Designing an antibody Fv against a Nitrosomonas coiled coil protein

The target is a coiled coil domain-containing protein from Nitrosomonas sp.

Target sequence: MLPEDKKAYLQKITDQLTEWEAKIDTLKAKGEHLAEEAKQEFEEQMAEMNEKRAELSAYLDELTDKADDLWEDVKEEAEEKWDQISATVDHFISKFK

Starting Fv, numbered sequentially along each chain (H: marks heavy, L: light, and target residues have no prefix): VH: EVQLQQSGAELVRPGALVKLSCKASGFDLTKYTIHWVKQRPEQGLELIGWIYQAEDVAIYDPKFQDKASITADTSSNTAYLQLSSLTSEDTAVYYCARKYHAALDYWGQGTTLTVSS VL: DIKMTQSPSSMSASLGESVTITCKASRDIYNELSWYQQKPWKSPKTLIYYASRLADGVPSRFSGSGSGQDYSLTISSLESDDTATYYCLQTYSGTGTFGSGTKLELK

A model of the two together, with the target as the first chain:
Amino acid sequence: MLPEDKKAYLQKITDQLTEWEAKIDTLKAKGEHLAEEAKQEFEEQMAEMNEKRAELSAYLDELTDKADDLWEDVKEEAEEKWDQISATVDHFISKFK
Amino acid sequence: EVQLQQSGAELVRPGALVKLSCKASGFDLTKYTIHWVKQRPEQGLELIGWIYQAEDVAIYDPKFQDKASITADTSSNTAYLQLSSLTSEDTAVYYCARKYHAALDYWGQGTTLTVSS
Amino acid sequence: DIKMTQSPSSMSASLGESVTITCKASRDIYNELSWYQQKPWKSPKTLIYYASRLADGVPSRFSGSGSGQDYSLTISSLESDDTATYYCLQTYSGTGTFGSGTKLELK
């Protein structure tokens, strides 16, 4: 059903945002031990990742507010945006793990 | 439906040890960082530390490093705060909270701990 | 270790007025700042997250702004129900740091 498909997708995004936030918080705690020049690069990339997380969080709020009957119209665009941001955040996490 | 239910008030003697609980319902505790917050009478809010059980990570404010131990039990969906070597300085309300969107979005009702000689 | 300097520590204001509370971080916290309202004997309630985004169920007369190190909470059209203590929180680094709080009283 259309409402269940939207609900499952929004839950998937919510679960991923939650996991990323916790993993990024863990990396921040580890980053306190870095040398000064590595720390500066880490902080710059952290700021970019927080911006992308914030963008995705705002997009999730927008999708949640859209009427259910419009879901099929935006589903493909939503998945595309998710894939782009997801790849970037996963790369960041793997780079500093 | 998201709730954090904390254990009841505690009255203990100095030097004792206490373990406070925070049971999550409506979400999987292991997927979020769970924070513990201290508030002394007539004082502000103070972060003690947080746990991310999915990666077995607990992080503490240096002030509480030798005072507090934060754990979780995934089978009961419950986080714990253990406080040792209690003194009158530990008399406070203790909150647990879930972090989401860079904020503590859901809070427990608080547990009052009184350390009395 | 990030310090949060919150001001003022207390204030009085009249119904219908607008007030602003500020928090200054000791370093850039990249908008990972949130605002809380706490009434006596109650848990804090989330007002604002990500510096400027309104939490669910919070009236639009509450607003947050700022970036970098400087952040503000503005409460417009004050109502008697707004009597409370307000806290900011940075969650960018470490365990997080609360501001010292602002006690707001209505005249």

Nothing here is measured: every structure and every effect on binding is a prediction.

1. Problem: Is binding better after Y to E at position H:52 and Y to D at position L:30, or not? Solution: Not. It is predicted to be far worse. In the starting design, H:Y52 rests against A22 and K23, and L:Y30 against A47. The mutant has no reliable pose, so its contacts cannot be read. Swapping two rings for acids plausibly costs packing and adds repulsion from an acidic target.

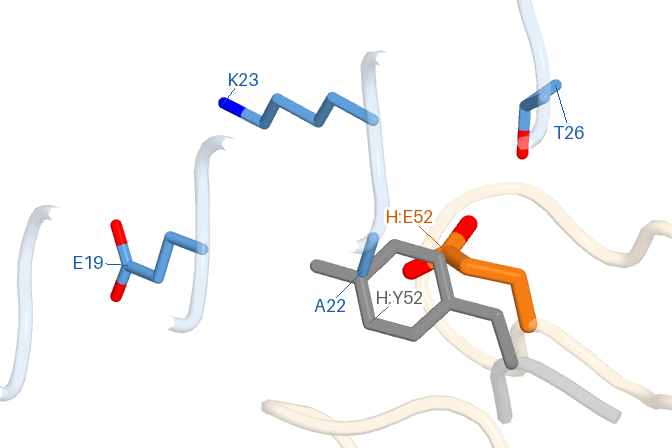
Y to E at position H:52 near E19, A22, K23 and T26, with the old side chain gray, the new one orange and target residues blue. In every panel, a dashed line is a polar contact in that particular model; the description keeps to bonds found in a majority of the models.

2. Problem: Do R to Y at position L:53 and Y to F at position L:92 undermine what the running best already does well? Solution: No, predicted binding keeps pace. L:Y53 still touches A58 but gives up arginine's hydrogen bonds to S57 and the A54 backbone. L:F92 keeps the backbone hydrogen bond to K28 while its packing moves from K28 and M46 to E43. The starting design remains the running best.

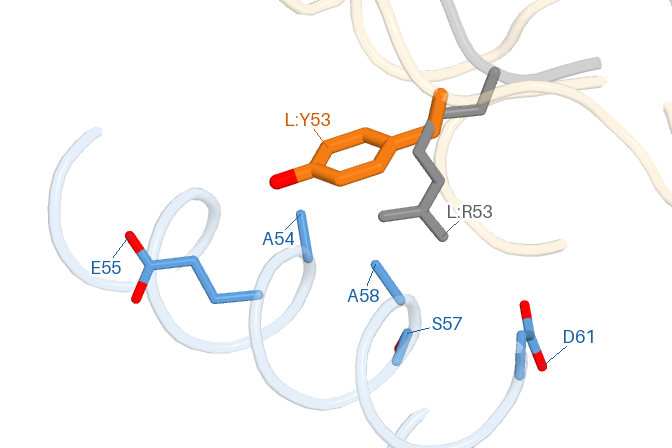
R to Y at position L:53, with A54, S57, A58 and D61.

3. Problem: Following H to Y at position H:101 and S to H at position L:93, how does the binder compare with the running best? Solution: It is expected to bind comparably. In heavy CDR3, H:Y101 keeps the backbone bond to E21, trades a hydrogen bond to S57 for one to the A54 backbone, and lies against R53 and S57. L:H93 loses serine's bond to E32, so gains and losses may cancel.

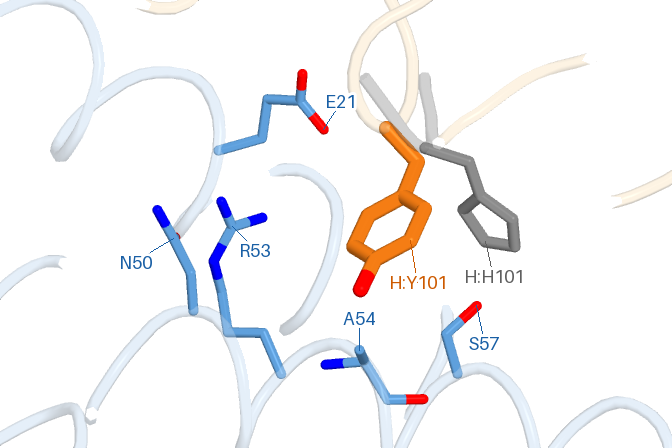
H to Y at position H:101, with E21, R53, A54 and S57.

4. Problem: How does the mutant with K to S at position H:99 stack up against the running best? Solution: Behind it in predicted binding. H:K99 lies along E21 and forms a salt bridge with D25, whereas serine only grazes D25. This lone substitution suggests that the acidic patch rewards a long, positively charged side chain.

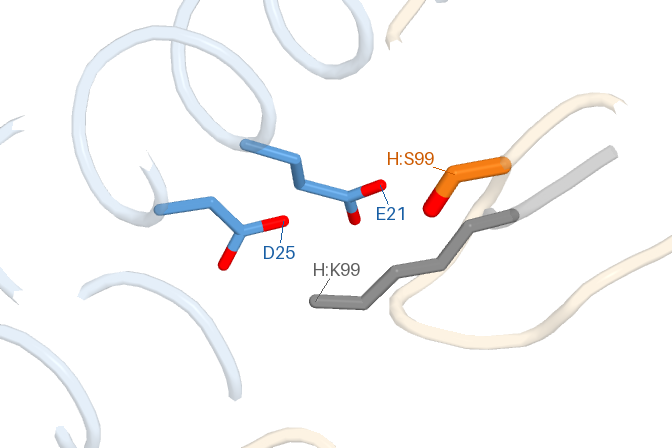
K to S at position H:99, with E21 and D25.

5. Problem: What happens to binding with Y to W at position H:32 and Y to F at position L:92? Solution: It is predicted to stay put. Tryptophan covers T18 as tyrosine does, and the larger ring finds no new partner. L:F92 holds on to M46 and the backbone bond to K28, though it no longer packs against K28.

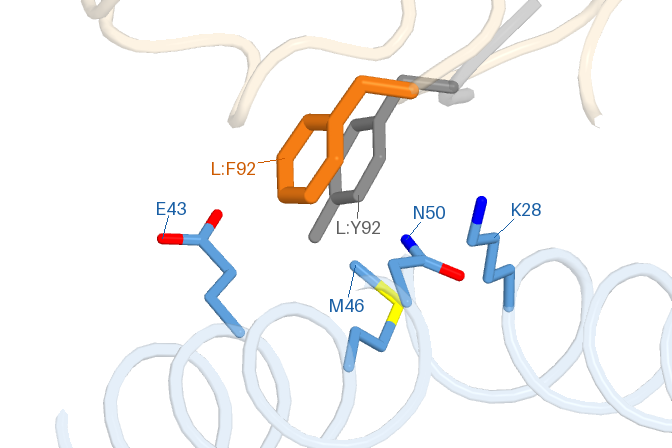
Y to F at position L:92, with K28, E43 and M46.

6. Problem: Is binding better after Y to F at both positions H:32 and H:52, or not? Solution: Not. The modelled binding is worse. Each ring loses only a hydroxyl: H:F32 still meets T18, and H:F52 still meets A22 and K23. The contacts do not explain the drop.

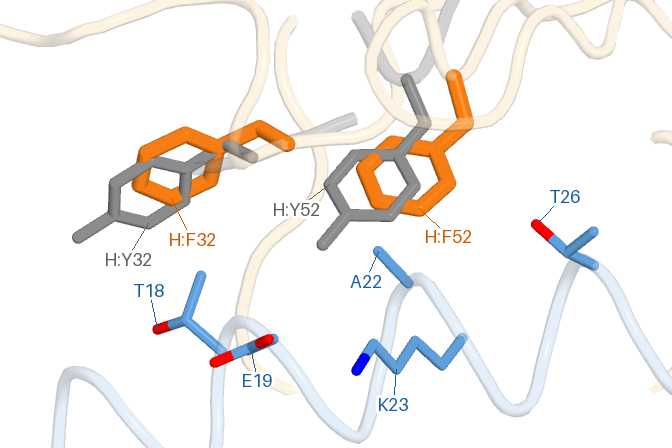
Y to F at positions H:52 and H:32, with T18, A22 and K23.

7. Problem: Does Y to H at position L:49 undermine the running best? Solution: No, it keeps pace in the prediction. This framework tyrosine hydrogen bonds to D61, while the shorter histidine makes no lasting target contact. The bond to D61 therefore looks dispensable.

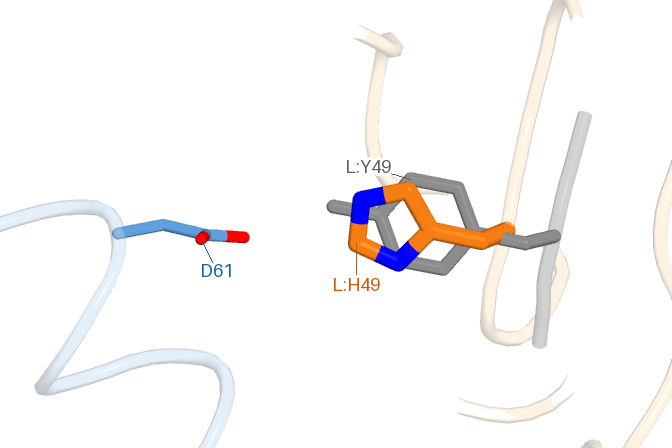
Y to H at position L:49, with D61.

8. Problem: Following Y to W at position L:49 and Y to D at position L:92, how does the binder compare? Solution: Its computed binding is comparable. L:W49 exchanges the D61 bond for packing on A54 and S57. L:D92 loses the ring's contacts and only brushes K28. New packing, including L:Y30 against E43, may compensate.

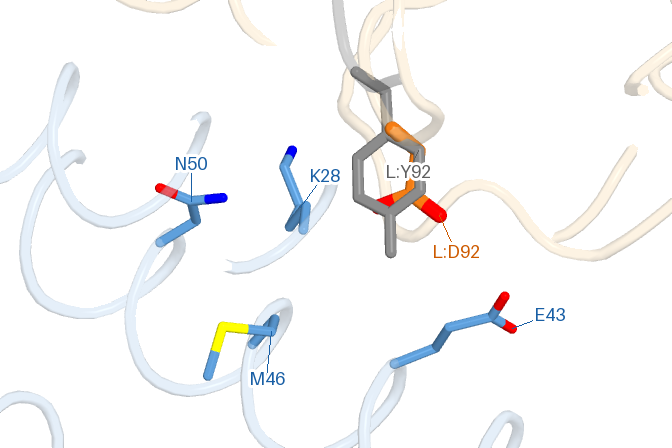
Y to D at position L:92, with K28, E43 and M46.

9. Problem: How does the mutant with Y to E at position H:32 and T to N at position L:91 stack up? Solution: It is predicted to fall behind. H:E32 largely lets go of T18, and L:N91, like threonine, scarcely reaches the target. Hydrogen bonds from H:H101 to S57 and L:Y49 to D61 also disappear. Lost cover over T18 may contribute, but either substitution could be responsible.

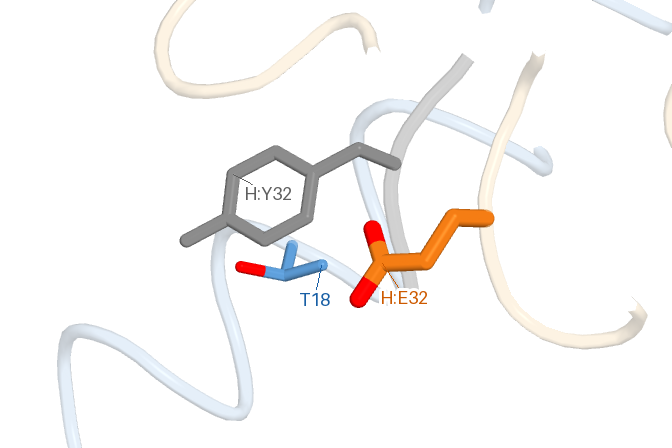
Y to E at position H:32, with T18.

10. Problem: What happens to binding with Y to F at position H:32 and G to V at position L:94? Solution: It likely stays put, by the prediction. H:F32 preserves the T18 contact. In light CDR3, valine reaches K28, A29 and E32, where glycine only skims E32, but neighboring L:S93 loses its bond to E32. The added contact brings no net gain.

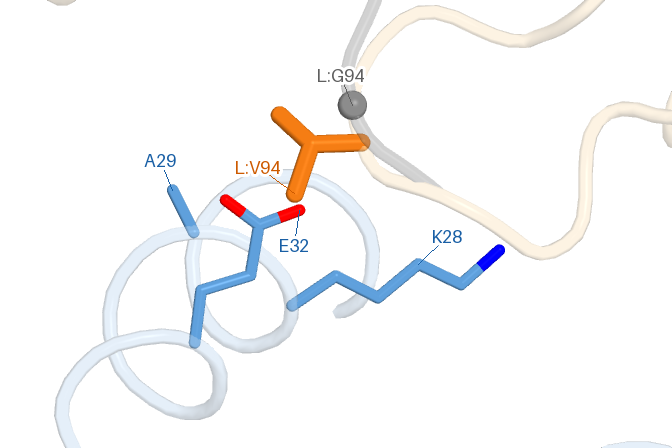
G to V at position L:94, with K28, A29 and E32.

11. Problem: Is binding better after K to L at position H:31 and Y to L at position H:52, or not? Solution: Not better; predicted binding is unchanged. Position H:31 hardly meets the target with either side chain. H:L52 keeps A22 but loses K23, while H:T33 gains a hydrogen bond to D25. In this pairing, at least, H:52 can do without a ring.

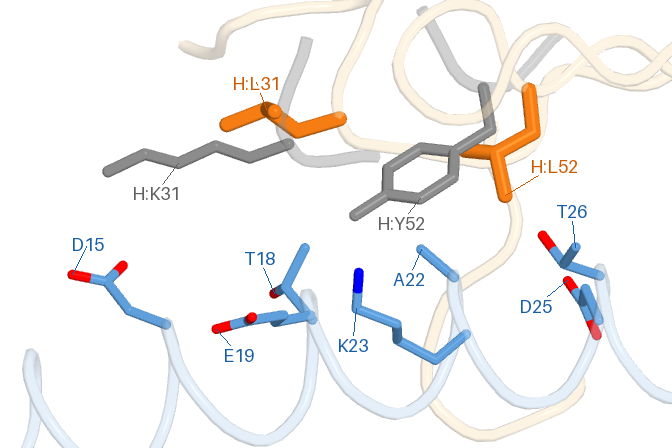
Y to L at position H:52 and K to L at position H:31, with T18, A22, K23 and D25.

12. Problem: Do S to M at position L:93 and G to S at position L:94 undermine the running best? Solution: No, they build on it, improving predicted binding. L:M93 packs against E32 instead of hydrogen bonding to it. L:S94, replacing a barely engaged glycine, bonds to E32 through both backbone and side chain and nestles against K28 and A29. The pair seems to serve both the carbon stem and the acidic tip of E32. Both substitutions carry forward.

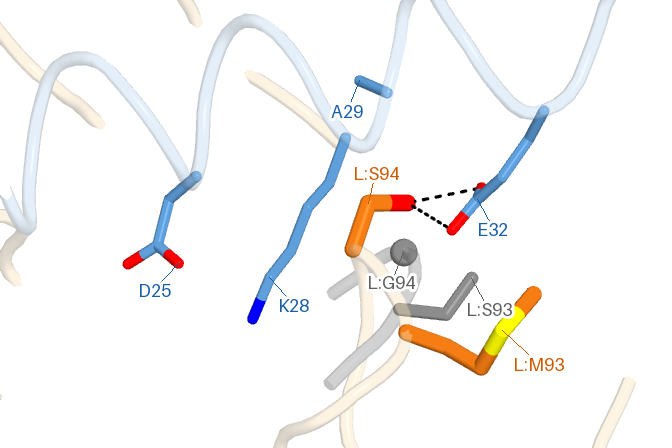
G to S at position L:94 and S to M at position L:93, with K28, A29 and E32.

13. Problem: Following T to M at position H:33 and Y to R at position H:100, how does the binder compare with the running best? Solution: It is expected to bind worse. Methionine extends threonine's A22 contact to E21 and D25. But H:Y100 lies against T14 in the running best, and arginine makes only glancing contact with T14 and E21. Lost ring packing or crowding by methionine could be the cause.

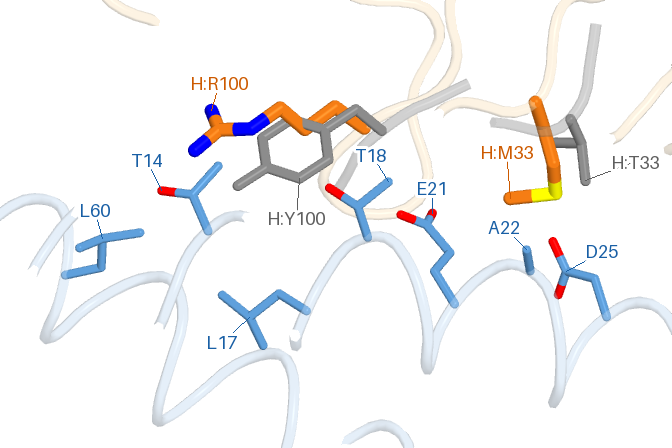
Y to R at position H:100 and T to M at position H:33, with T14, E21, A22 and D25.

14. Problem: How does the mutant with R to Y at position L:53 and S to E at position L:94 stack up? Solution: Behind, according to the prediction. Both residues at L:53 touch A58. L:E94, however, forfeits serine's bonds and packing and puts a negative charge beside E32, while L:M93 also loses E32. Since mutant 2 tolerates L:Y53, the glutamate is the likelier cause.

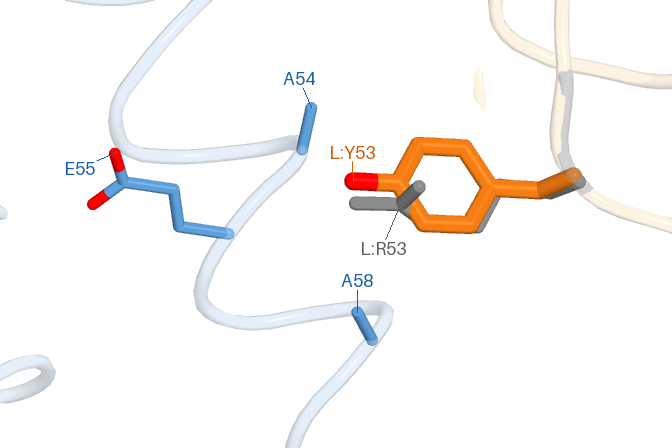
R to Y at position L:53, with A54, E55 and A58.

15. Problem: What happens to binding with Y to T at position H:32 and T to S at position H:33? Solution: It is computed to hold steady. These smaller heavy CDR1 residues keep their respective contacts with T18 and A22, suggesting that neither spot demands bulk.

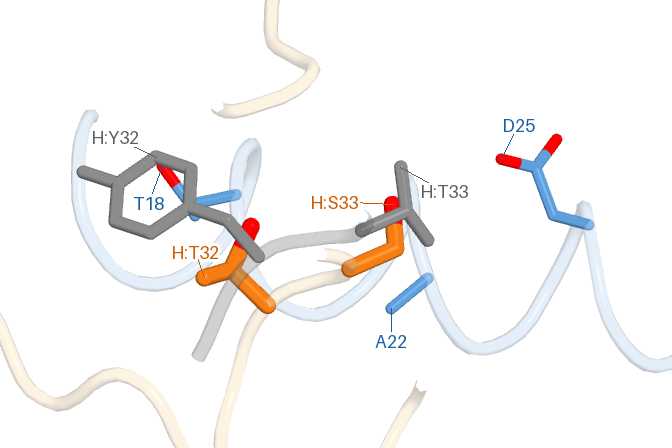
T to S at position H:33 and Y to T at position H:32, with T18, A22 and D25.

16. Problem: Is binding better after A to F at position H:102, or not? Solution: Better, yes, as modelled. Alanine offers only a backbone hydrogen bond to E21. Phenylalanine keeps it and lays a ring against N50, R53 and A54, apparently filling unused space. L:Y50 also gains contacts with N50 and E51, though a few others fade, including the L:Y92 backbone bond to K28. This mutant becomes the running best.

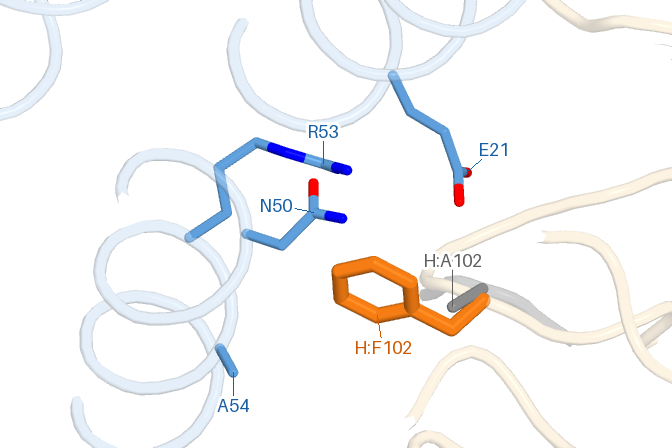
A to F at position H:102, with E21, N50, R53 and A54.

17. Problem: Do H to S at position H:101 and Y to F at position L:92 undermine the running best? Solution: No, they are predicted to build on it. H:S101 keeps the bonds to E21 and S57 while shedding histidine's packing on S57. L:F92 stays against E43 and M46 but drops tyrosine's hydrogen bond to E43. These contacts do not explain the gain, and neither substitution is tested alone. Both are kept.

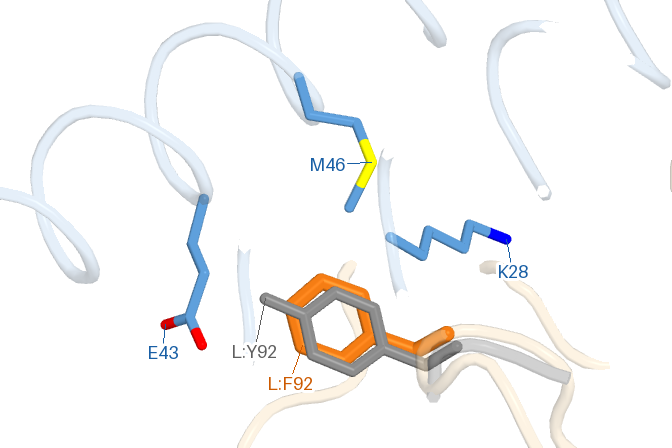
Y to F at position L:92, with K28, E43 and M46.

Mutant 17 is the best design overall, with a confidently modelled interface and far better predicted binding than the start. It carries H:S101, H:F102, L:F92, L:M93 and L:S94.

Final sequence: VH: EVQLQQSGAELVRPGALVKLSCKASGFDLTKYTIHWVKQRPEQGLELIGWIYQAEDVAIYDPKFQDKASITADTSSNTAYLQLSSLTSEDTAVYYCARKYSFALDYWGQGTTLTVSS VL: DIKMTQSPSSMSASLGESVTITCKASRDIYNELSWYQQKPWKSPKTLIYYASRLADGVPSRFSGSGSGQDYSLTISSLESDDTATYYCLQTFMSTGTFGSGTKLELK

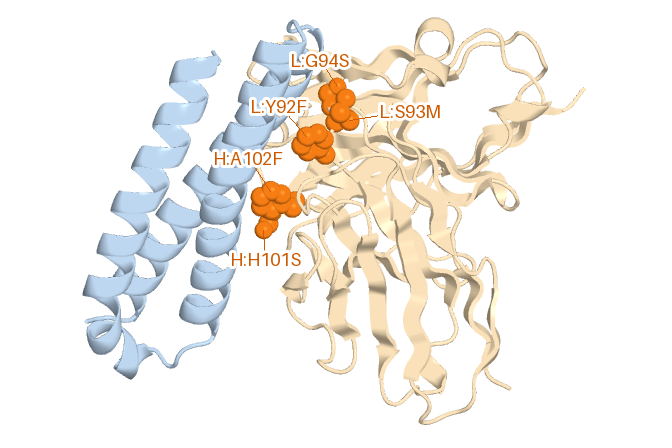
The final complex, with the target pale blue, the binder pale orange and side chains that differ from the start as orange spheres.

So what does this helical target want? The predictions favor an interface built on the two CDR3 loops. The clearest evidence, from single substitutions, supports lysine at H:99 facing E21 and D25, and phenylalanine at H:102 against N50, R53 and A54. They also favor methionine at L:93 paired with a small hydrogen bonding residue at L:94 around E32, and serine at H:101 paired with phenylalanine at L:92.

Tyrosine at H:100 is worth keeping over T14, L17 and T18, as are uncharged side chains at H:32 and H:52 over T18 and A22. Positions L:49 and L:53 appear more forgiving.

The predictions argue against shortening H:99 to serine, removing the H:32 and H:52 hydroxyls together, and combining H:M33 with H:R100. New acids also call for caution, especially at L:94 beside E32. One is tolerated at L:92, but those at H:32, H:52, L:30 and L:94 all appear in mutants with weaker predicted binding, though always alongside another substitution.